Sequence changes in a nanobody modelled against a DUF2188 domain-containing protein

The target is a DUF2188 domain-containing protein, with the sequence: MADDYWATKHPNGWQVKGAGNERATSVHRTQADAWSEAKSRARASGGEAYLTKENGQIRERNTYGRDPRSTKG

The starting nanobody, numbered sequentially along its chain, is: QVQLVESGGGLVRTGGSLRLSCAASGSTLSDYEVKWYRQAPGLQREWIATIDTKGNAYYASSVEGRFTGSRENEETVYLYLNNLEPEDTAVYYCEVFSVGGPVSYWGQGTQVTVSS

In silico complex, binder last:
């Protein structure tokens, strides 16, 4: 199942949230750690990872799934 | 709600392997995502792995391909550290995350020291 993951600001640091999941999936102390986990989760599911600025604007976006016939490419 | 204990650290040579354990006192870990972090002297604590409740594992790029997280029973989550390098020297910590709740459970940490 392809799921998208968002790394966004959280009062205790930065959070990773799955798309369609209104609750925080995890909280990290730094943006870099949250972004790393968001990318890893998106890569594992074949979805997209989004990193936002503190104001909510998207800073980075990585996509990992676009080939339904092969996990190699 | 749960108290965590990390274990399995030690002194190993470059290229060596260790298995770290994260266990809860007074509870199982089956309902929690378990995260691993490490902190090297003078550096910030960094996230390195998450093992979700389904047993899927996710890794920081610095350790992906060398570290493997697994749930082998309901009480303990493991982190297998393979092909260790001196840069992996750190205190390793686990913590748990409840769905919809704060991430509040730190263990004491376990020291991993990798000699060249």
């Amino acid at each position: 199942m392809a799921d998208d993951y968002w790394a966004t600001k959280h009062p205790n640091g930065w959070q990773v949230k799955g798309a369609g999941n209104e609750r925080a999936t995890s909280v990290h102390r730094t943006q870099a750690d949250a972004w790393s986990e968001a990318k890893s989760r998106a890569r594992a599911s074949g979805g997209e990872a989004y990193l936002t600025k503190e104001n909510g604007q998207i800073r980075e976006r990585n996509t990992y799934g676009r080939d339904p016939r092969s996990t190699k490419g | 709600q749960v108290q965590l204990v990390e274990s399995g650290g030690g002194l190993v040579r470059t290229g060596g392997s260790l298995r770290l354990s994260c266990a809860a006192s007074g509870s199982t870990l089956s309902d929690y995502e378990v995260k691993w972090y490490r902190q090297a002297p003078g550096l910030q604590r960094e996230w390195i792995a998450t093992i979700d409740t389904k047993g899927n594992a996710y890794y920081a790029s610095s350790v992906e391909g060398r570290f493997t997280g697994s749930r082998e029973n309901e009480e303990t989550v493991y982190l297998y550290l393979n092909n260790l390098e001196p840069e992996d020297t750190a205190v390793y910590y686990c913590e748990v995350f409840s769905v919809g709740g704060p991430v509040s459970y730190w263990g004491q940490g376990t020291q991993v020291t990798v000699s060249s």

All structures and binding changes described here are computed predictions, not measurements.

The first design is p.Thr50Ile/p.Tyr58Gln/p.Tyr59Phe, all in the binder's CDR2. Thr50 hydrogen-bonds to target Glu37, Tyr58 lies against target Ser40, Arg41 and Ala44, and the Tyr59 backbone bonds to Ser40. These changes likely make the nanobody a much looser binder than the starting sequence, which remains the parent. No reliable complex emerges. Losing the Thr50 hydroxyl or the Tyr58 ring could each weaken the hold on the target helix.

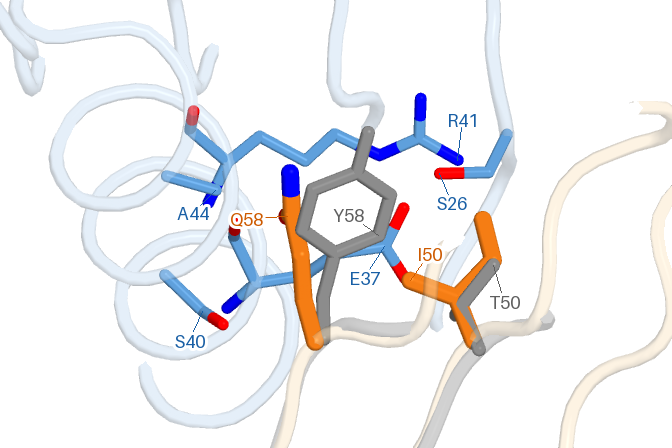
p.Tyr58Gln and p.Thr50Ile are laid onto the parent pose near target Glu37, Ser40, Arg41 and Ala44, with old side chains gray, new ones orange and target residues blue. The close-ups each come from a single predicted structure, whose polar contacts are dashed; only those that persist from model to model count as bonds in the text.

In p.Asp31Thr/p.Tyr59Phe, the CDR1 aspartate being replaced has no stable target contact, and Tyr59 meets target Ser40 through its backbone. The variant is predicted to bind more tightly and becomes the parent sequence. Phe59 keeps the backbone bond and Thr31 stays free, while binder Trp47 loses its backbone bond to target Asp33. These contacts do not explain the gain.

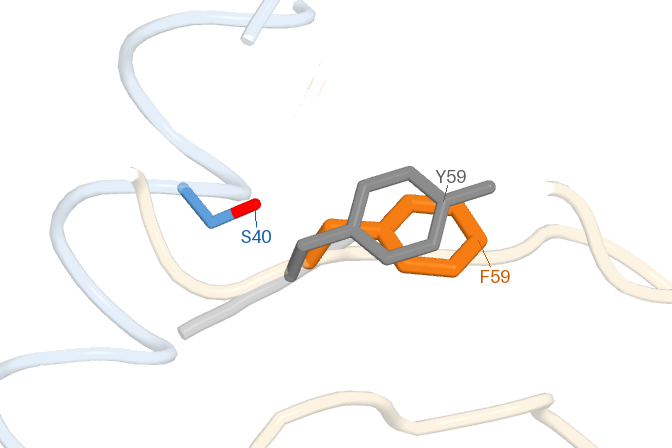
p.Tyr59Phe is shown beside target Ser40.

The next design, p.Tyr58Thr/p.Phe97Tyr/p.Gly100Glu, alters the helix-facing tyrosine and two CDR3 residues: Phe97 rests on target Val27 and His28, and the Gly100 backbone bonds to target Asn12. Predicted binding deteriorates, and the parent is kept. Thr58 no longer reaches Ala44, Tyr97 leaves His28, and Glu100 only grazes Asn12. Binder Glu33 also loses its salt bridge to target Arg41. Contacts gained by framework Tyr37 and Trp47 apparently fail to compensate.

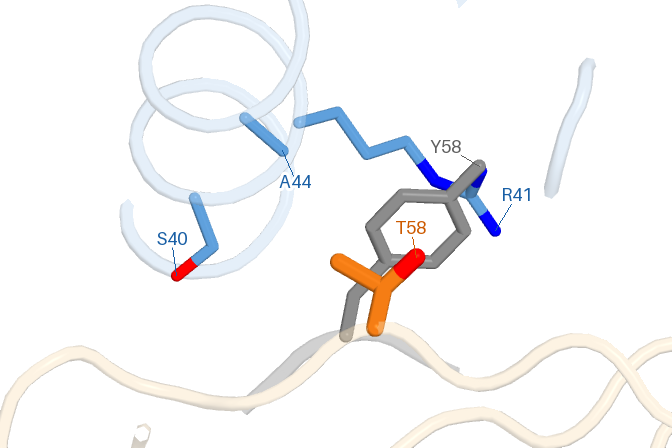
p.Tyr58Thr is shown with target Ser40, Arg41 and Ala44.

With p.Asp52Asn/p.Phe59Leu/p.Gly101Phe, the affected binder residues are Asp52, which brushes target Arg41, Phe59, bonded to Ser40, and Gly101, which skims Val27. The combination compromises predicted affinity and is not retained. Leu59 preserves the backbone bond, but Asn52 and Phe101 find no lasting partner, and the bonds from binder Gly100 to Asn12 and Lys35 to His28 disappear. Removing a negative charge near Arg41 may contribute, as may a disturbed CDR3.

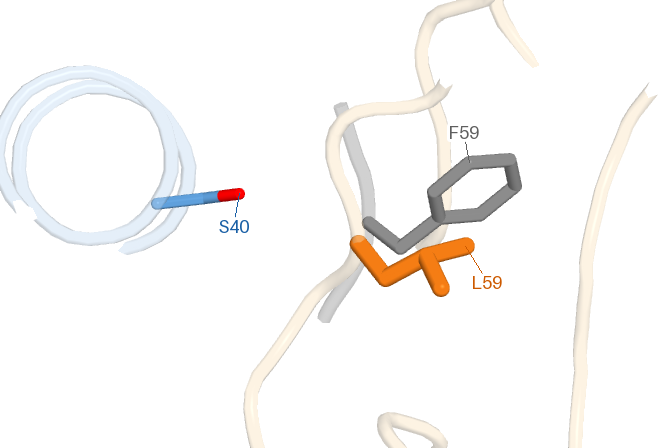
p.Phe59Leu is shown beside target Ser40.

The design p.Lys54His/p.Tyr58Thr/p.Gly100Arg replaces a CDR2 lysine paired with target Glu22, along with Tyr58 on the helix and Gly100 at Asn12. Its affinity is estimated to be far lower than that of the parent sequence, which stands. His54 and Arg100 make no persistent contact, Thr58 again falls short of Ala44, and binder Lys35 loses its bonds to target His28 and Glu37. The decline probably reflects several losses together.

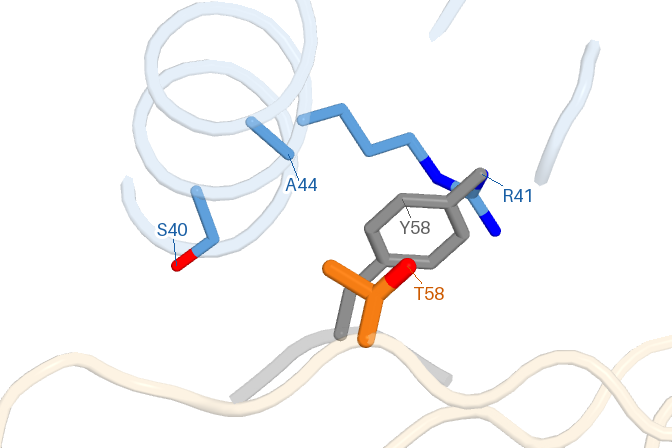
p.Tyr58Thr is shown against target Ser40, Arg41 and Ala44.

The changes p.Phe97Gln/p.Gly100Asp/p.Pro102Gly all fall in CDR3, where Phe97 covers target Val27 and His28, Gly100 bonds to Asn12, and Pro102 has no regular partner. They likely make the nanobody a tighter binder, and all are carried forward. The pose shifts: Gln97 hydrogen-bonds to the Val27 backbone, the Asp100 backbone bonds to target His10, and Gly102 lightly touches Asn12. Binder Tyr37 gains a bond to His28, and Trp47 regains its bond to Asp33. A glutamine amide suits a strand's exposed backbone, and glycine may let the loop settle, although no change is tested alone.

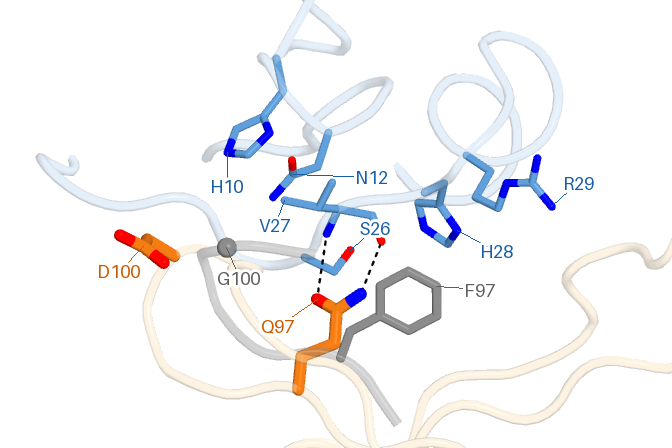
p.Phe97Gln and p.Gly100Asp are shown with target His10, Asn12 and Ser26 through Arg29.

In p.Thr50Ser/p.Tyr58Glu/p.Gly101Ser, the outgoing residues are Thr50, bonded to target Glu37, Tyr58 on the helix, and Gly101, whose backbone now bonds to target Asn12. The variant is predicted to bind much less tightly than the parent and is discarded. It has no dependable pose. Serine keeps a hydroxyl at position 50, so suspicion falls more on the lost ring at 58 or altered loop geometry at 101.

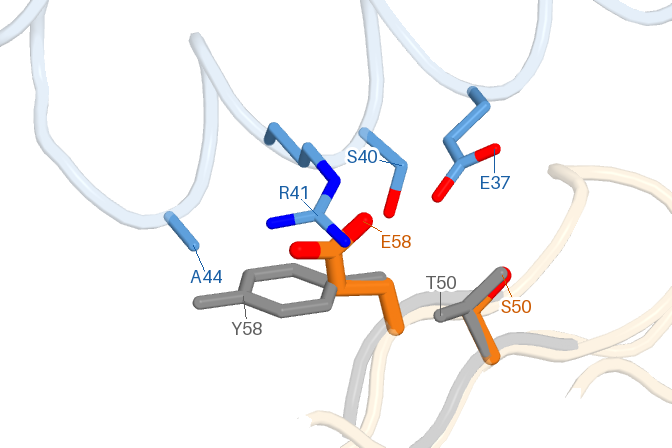
p.Tyr58Glu and p.Thr50Ser are laid onto the parent pose near target Glu37, Ser40, Arg41 and Ala44.

The design p.Glu33Pro/p.Lys35Ser/p.Tyr58Leu alters CDR1 as well as Tyr58 on the helix. Binder Glu33 pairs with target Arg41 but lies near the like-charged Glu37, while Lys35 lies along Ser26 and His28 and bonds to the Val27 backbone. Predicted binding deteriorates sharply, leaving the parent in place. The binder cannot be placed with confidence. Serine is probably too short to replace lysine at the strand, and leucine lacks a flat aromatic face.

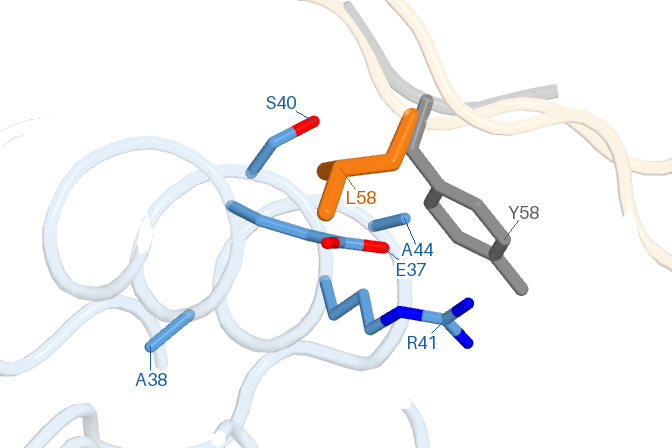
p.Tyr58Leu is laid onto the parent pose near target Glu37, Ala38, Ser40, Arg41 and Ala44.

For p.Asn56Ser/p.Val103Thr, neither original residue, in CDR2 and CDR3 respectively, has a stable target contact. The pair spares predicted affinity without improving it, so the parent is unchanged. Both new residues also stay clear of the target. Binder Asp100 loses its bond to His10, which suggests that this bond is dispensable.

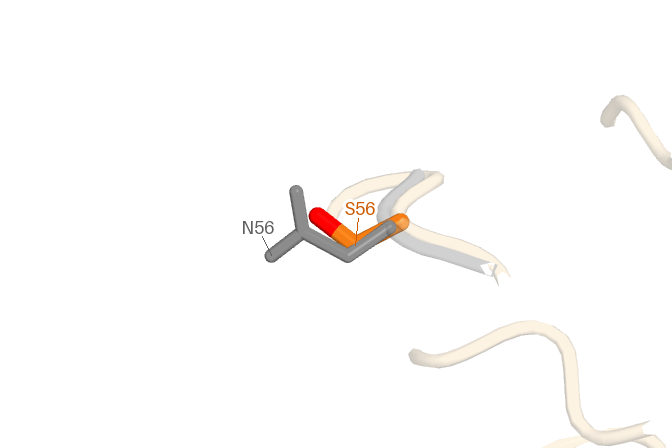
p.Asn56Ser is shown, with no target residue close enough to draw.

The design p.Glu33Gly/p.Gln97Arg/p.Gly101Asp replaces binder residues that bond to target Arg41, Val27 and Asn12, respectively. Its affinity is estimated to be far below that of the parent sequence, and it is dropped. No credible complex forms in the model. Arginine may fit poorly where the shorter glutamine meets the strand, but the other changes cannot be excluded.

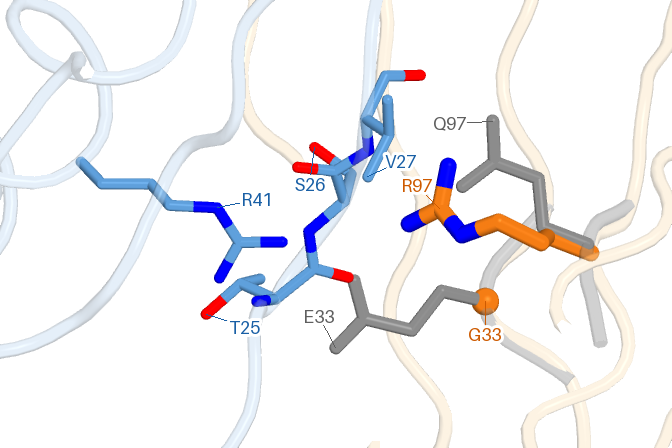
p.Gln97Arg and p.Glu33Gly are laid onto the parent pose near target Thr25, Ser26, Val27 and Arg41.

In p.Lys35Ile/p.Tyr58Phe/p.Phe59Tyr, binder Lys35 starts on the target strand at Ser26 to His28, with Tyr58 and Phe59 at the helix around Ser40. These changes likely make a much looser binder, and the parent is kept. The pose is unresolved. Isoleucine cannot donate lysine's side-chain hydrogen bond to Val27, a plausible cause, though the hydroxyl moved from position 58 to 59 may also matter.

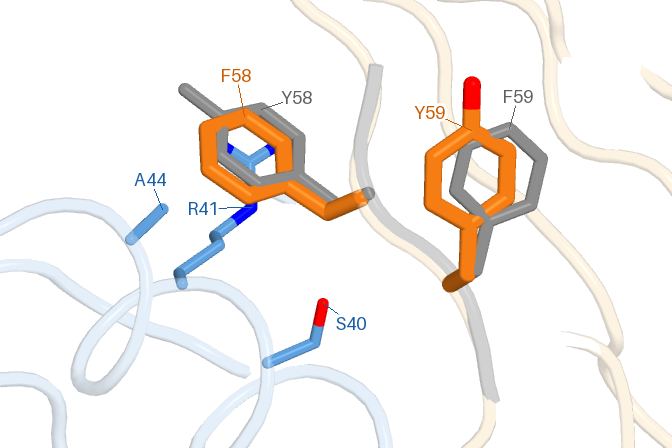
p.Tyr58Phe and p.Phe59Tyr are laid onto the parent pose near target Ser40, Arg41 and Ala44.

The design p.Tyr58Trp/p.Phe59Leu/p.Gly101Phe changes the same helix-facing pair, plus the glycine bonded to target Asn12. It is predicted to bind about as tightly as the parent and is not adopted. Trp58 covers Ser40 and Arg41 but not Ala44, and Leu59 keeps its backbone bond. Phe101 retains the Asn12 bond and spreads across target Arg23 to Val27, while binder Gln97 stops packing against Val27 and Asp100 releases His10. Gains and losses may cancel. Leu59 and Phe101 appeared earlier with p.Asp52Asn, so their effect seems to depend on the surrounding sequence.

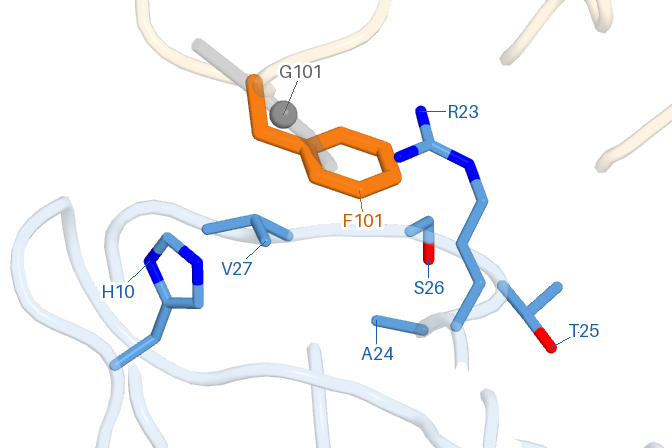
p.Gly101Phe is shown with target His10 and Arg23 through Val27.

With p.Asn56Ser/p.Phe59Tyr/p.Gly101Ser, binder Asn56 is initially free, while the Phe59 and Gly101 backbones bond to target Ser40 and Asn12. Predicted binding deteriorates greatly, and the parent stands. No trustworthy pose is obtained. Since Ser56 was tolerated before, Tyr59 or Ser101 is the likelier cause. Position 101 can accommodate phenylalanine, so size alone is no explanation.

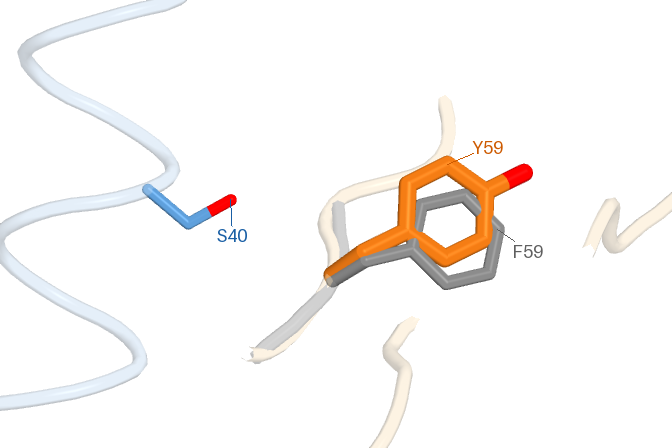
p.Phe59Tyr is laid onto the parent pose beside target Ser40.

The design p.Glu33Lys/p.Gly101Arg/p.Gly102Asp reverses the charge paired with target Arg41 and replaces both CDR3 glycines that touch Asn12. It severely compromises predicted affinity and is set aside. The model finds no convincing arrangement. Lys33 could repel Arg41, and the charged replacements could reshape the loop.

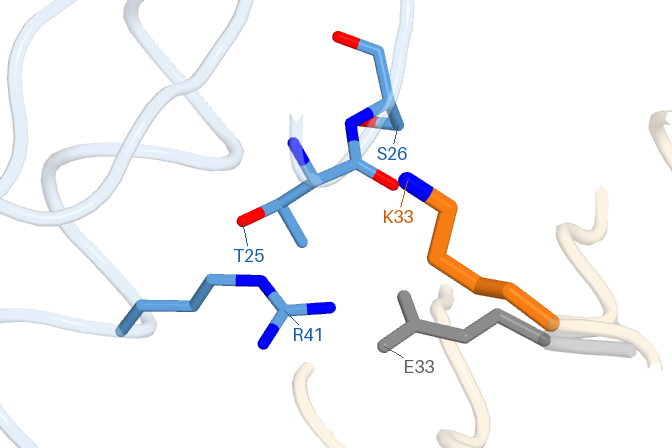
p.Glu33Lys is laid onto the parent pose near target Thr25, Ser26 and Arg41.

In p.Glu33Gly/p.Lys54Gly/p.Asn56Ser, binder Glu33 sits between an attractive target Arg41 and a repulsive Glu37, whereas Lys54 and Asn56 have no steady partners in this parent. Affinity is estimated to be higher, and the variant becomes the parent sequence. None of the new residues holds a target contact, but binder Asp52 now forms a salt bridge with Arg41. The combination may relieve repulsion from Glu37 while still giving Arg41 an acidic partner. It also suggests that Gly33 alone did not cause the earlier loss alongside Arg97 and Asp101.

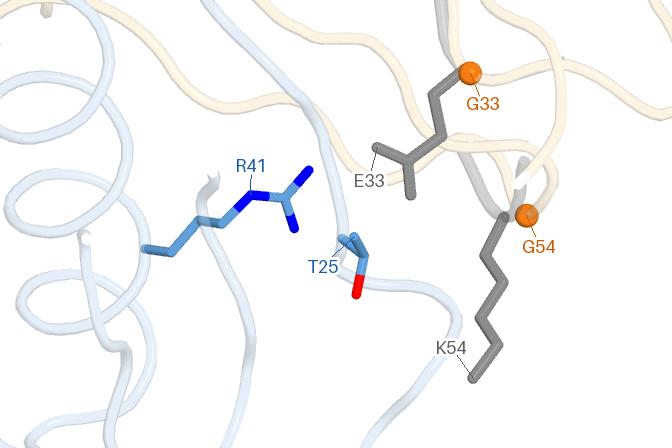
p.Glu33Gly and p.Lys54Gly are shown with target Thr25 and Arg41.

The design p.Ser98Asn/p.Val103Thr changes two CDR3 residues with no lasting target contact. It likely makes the binder neither tighter nor looser, and the parent is retained. The replacements likewise engage nothing, consistent with positions outside the interface.

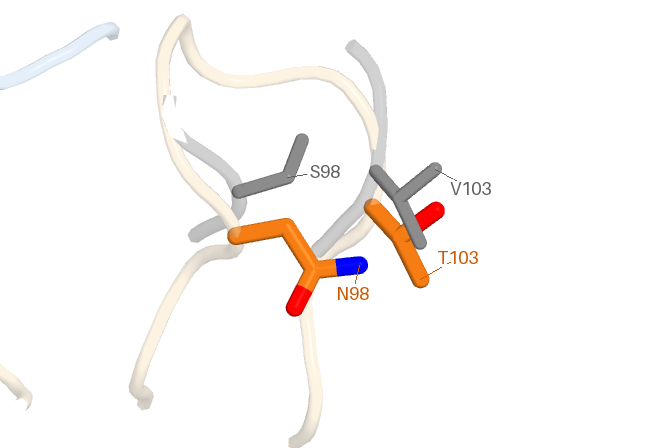
p.Ser98Asn and p.Val103Thr are shown, with no target residue close enough to draw.

The best design overall carries p.Asp31Thr/p.Glu33Gly/p.Lys54Gly/p.Asn56Ser/p.Tyr59Phe/p.Phe97Gln/p.Gly100Asp/p.Pro102Gly. It is predicted to bind far better than the starting nanobody, with moderate confidence in the interface. Its sequence is: QVQLVESGGGLVRTGGSLRLSCAASGSTLSTYGVKWYRQAPGLQREWIATIDTGGSAYFASSVEGRFTGSRENEETVYLYLNNLEPEDTAVYYCEVQSVDGGVSYWGQGTQVTVSS

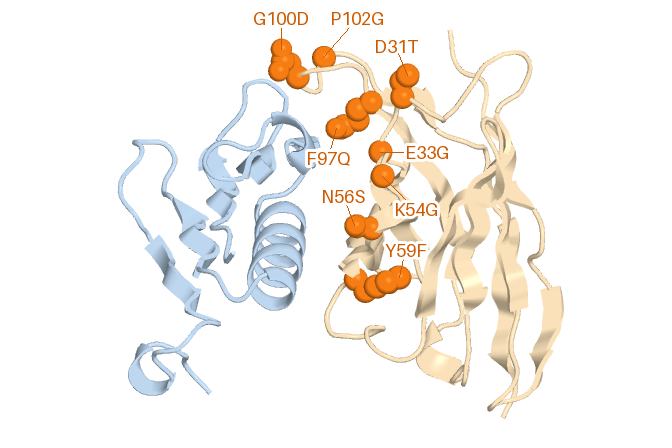
The final complex is shown with the target pale blue, the binder pale orange and side chains that differ from the start as orange spheres.

The predictions favor a binder that holds the target's helix and neighboring strand together. On the helix, they favor large aromatic residues at binder positions 47 and 58, Thr50 to hydrogen-bond with Glu37, and acidic Asp52 and Glu64 opposite Arg41 and Arg43. Position 59 bonds to Ser40 through its backbone, with phenylalanine preferred. On the strand, they favor hydrogen-bonding side chains: Lys35 and Gln97 for the Val27 backbone, and Tyr37 for His28. A glycine-rich CDR3 supplies backbone bonds to target His10 and Asn12.

The predictions disfavor designs with a nonaromatic residue at binder position 58, a replacement for Thr50 or Lys35, or serine or a charged residue at 101, and they suggest avoiding an acid close to target Glu37. Because every design combines changes, these preferences are inferences rather than isolated effects.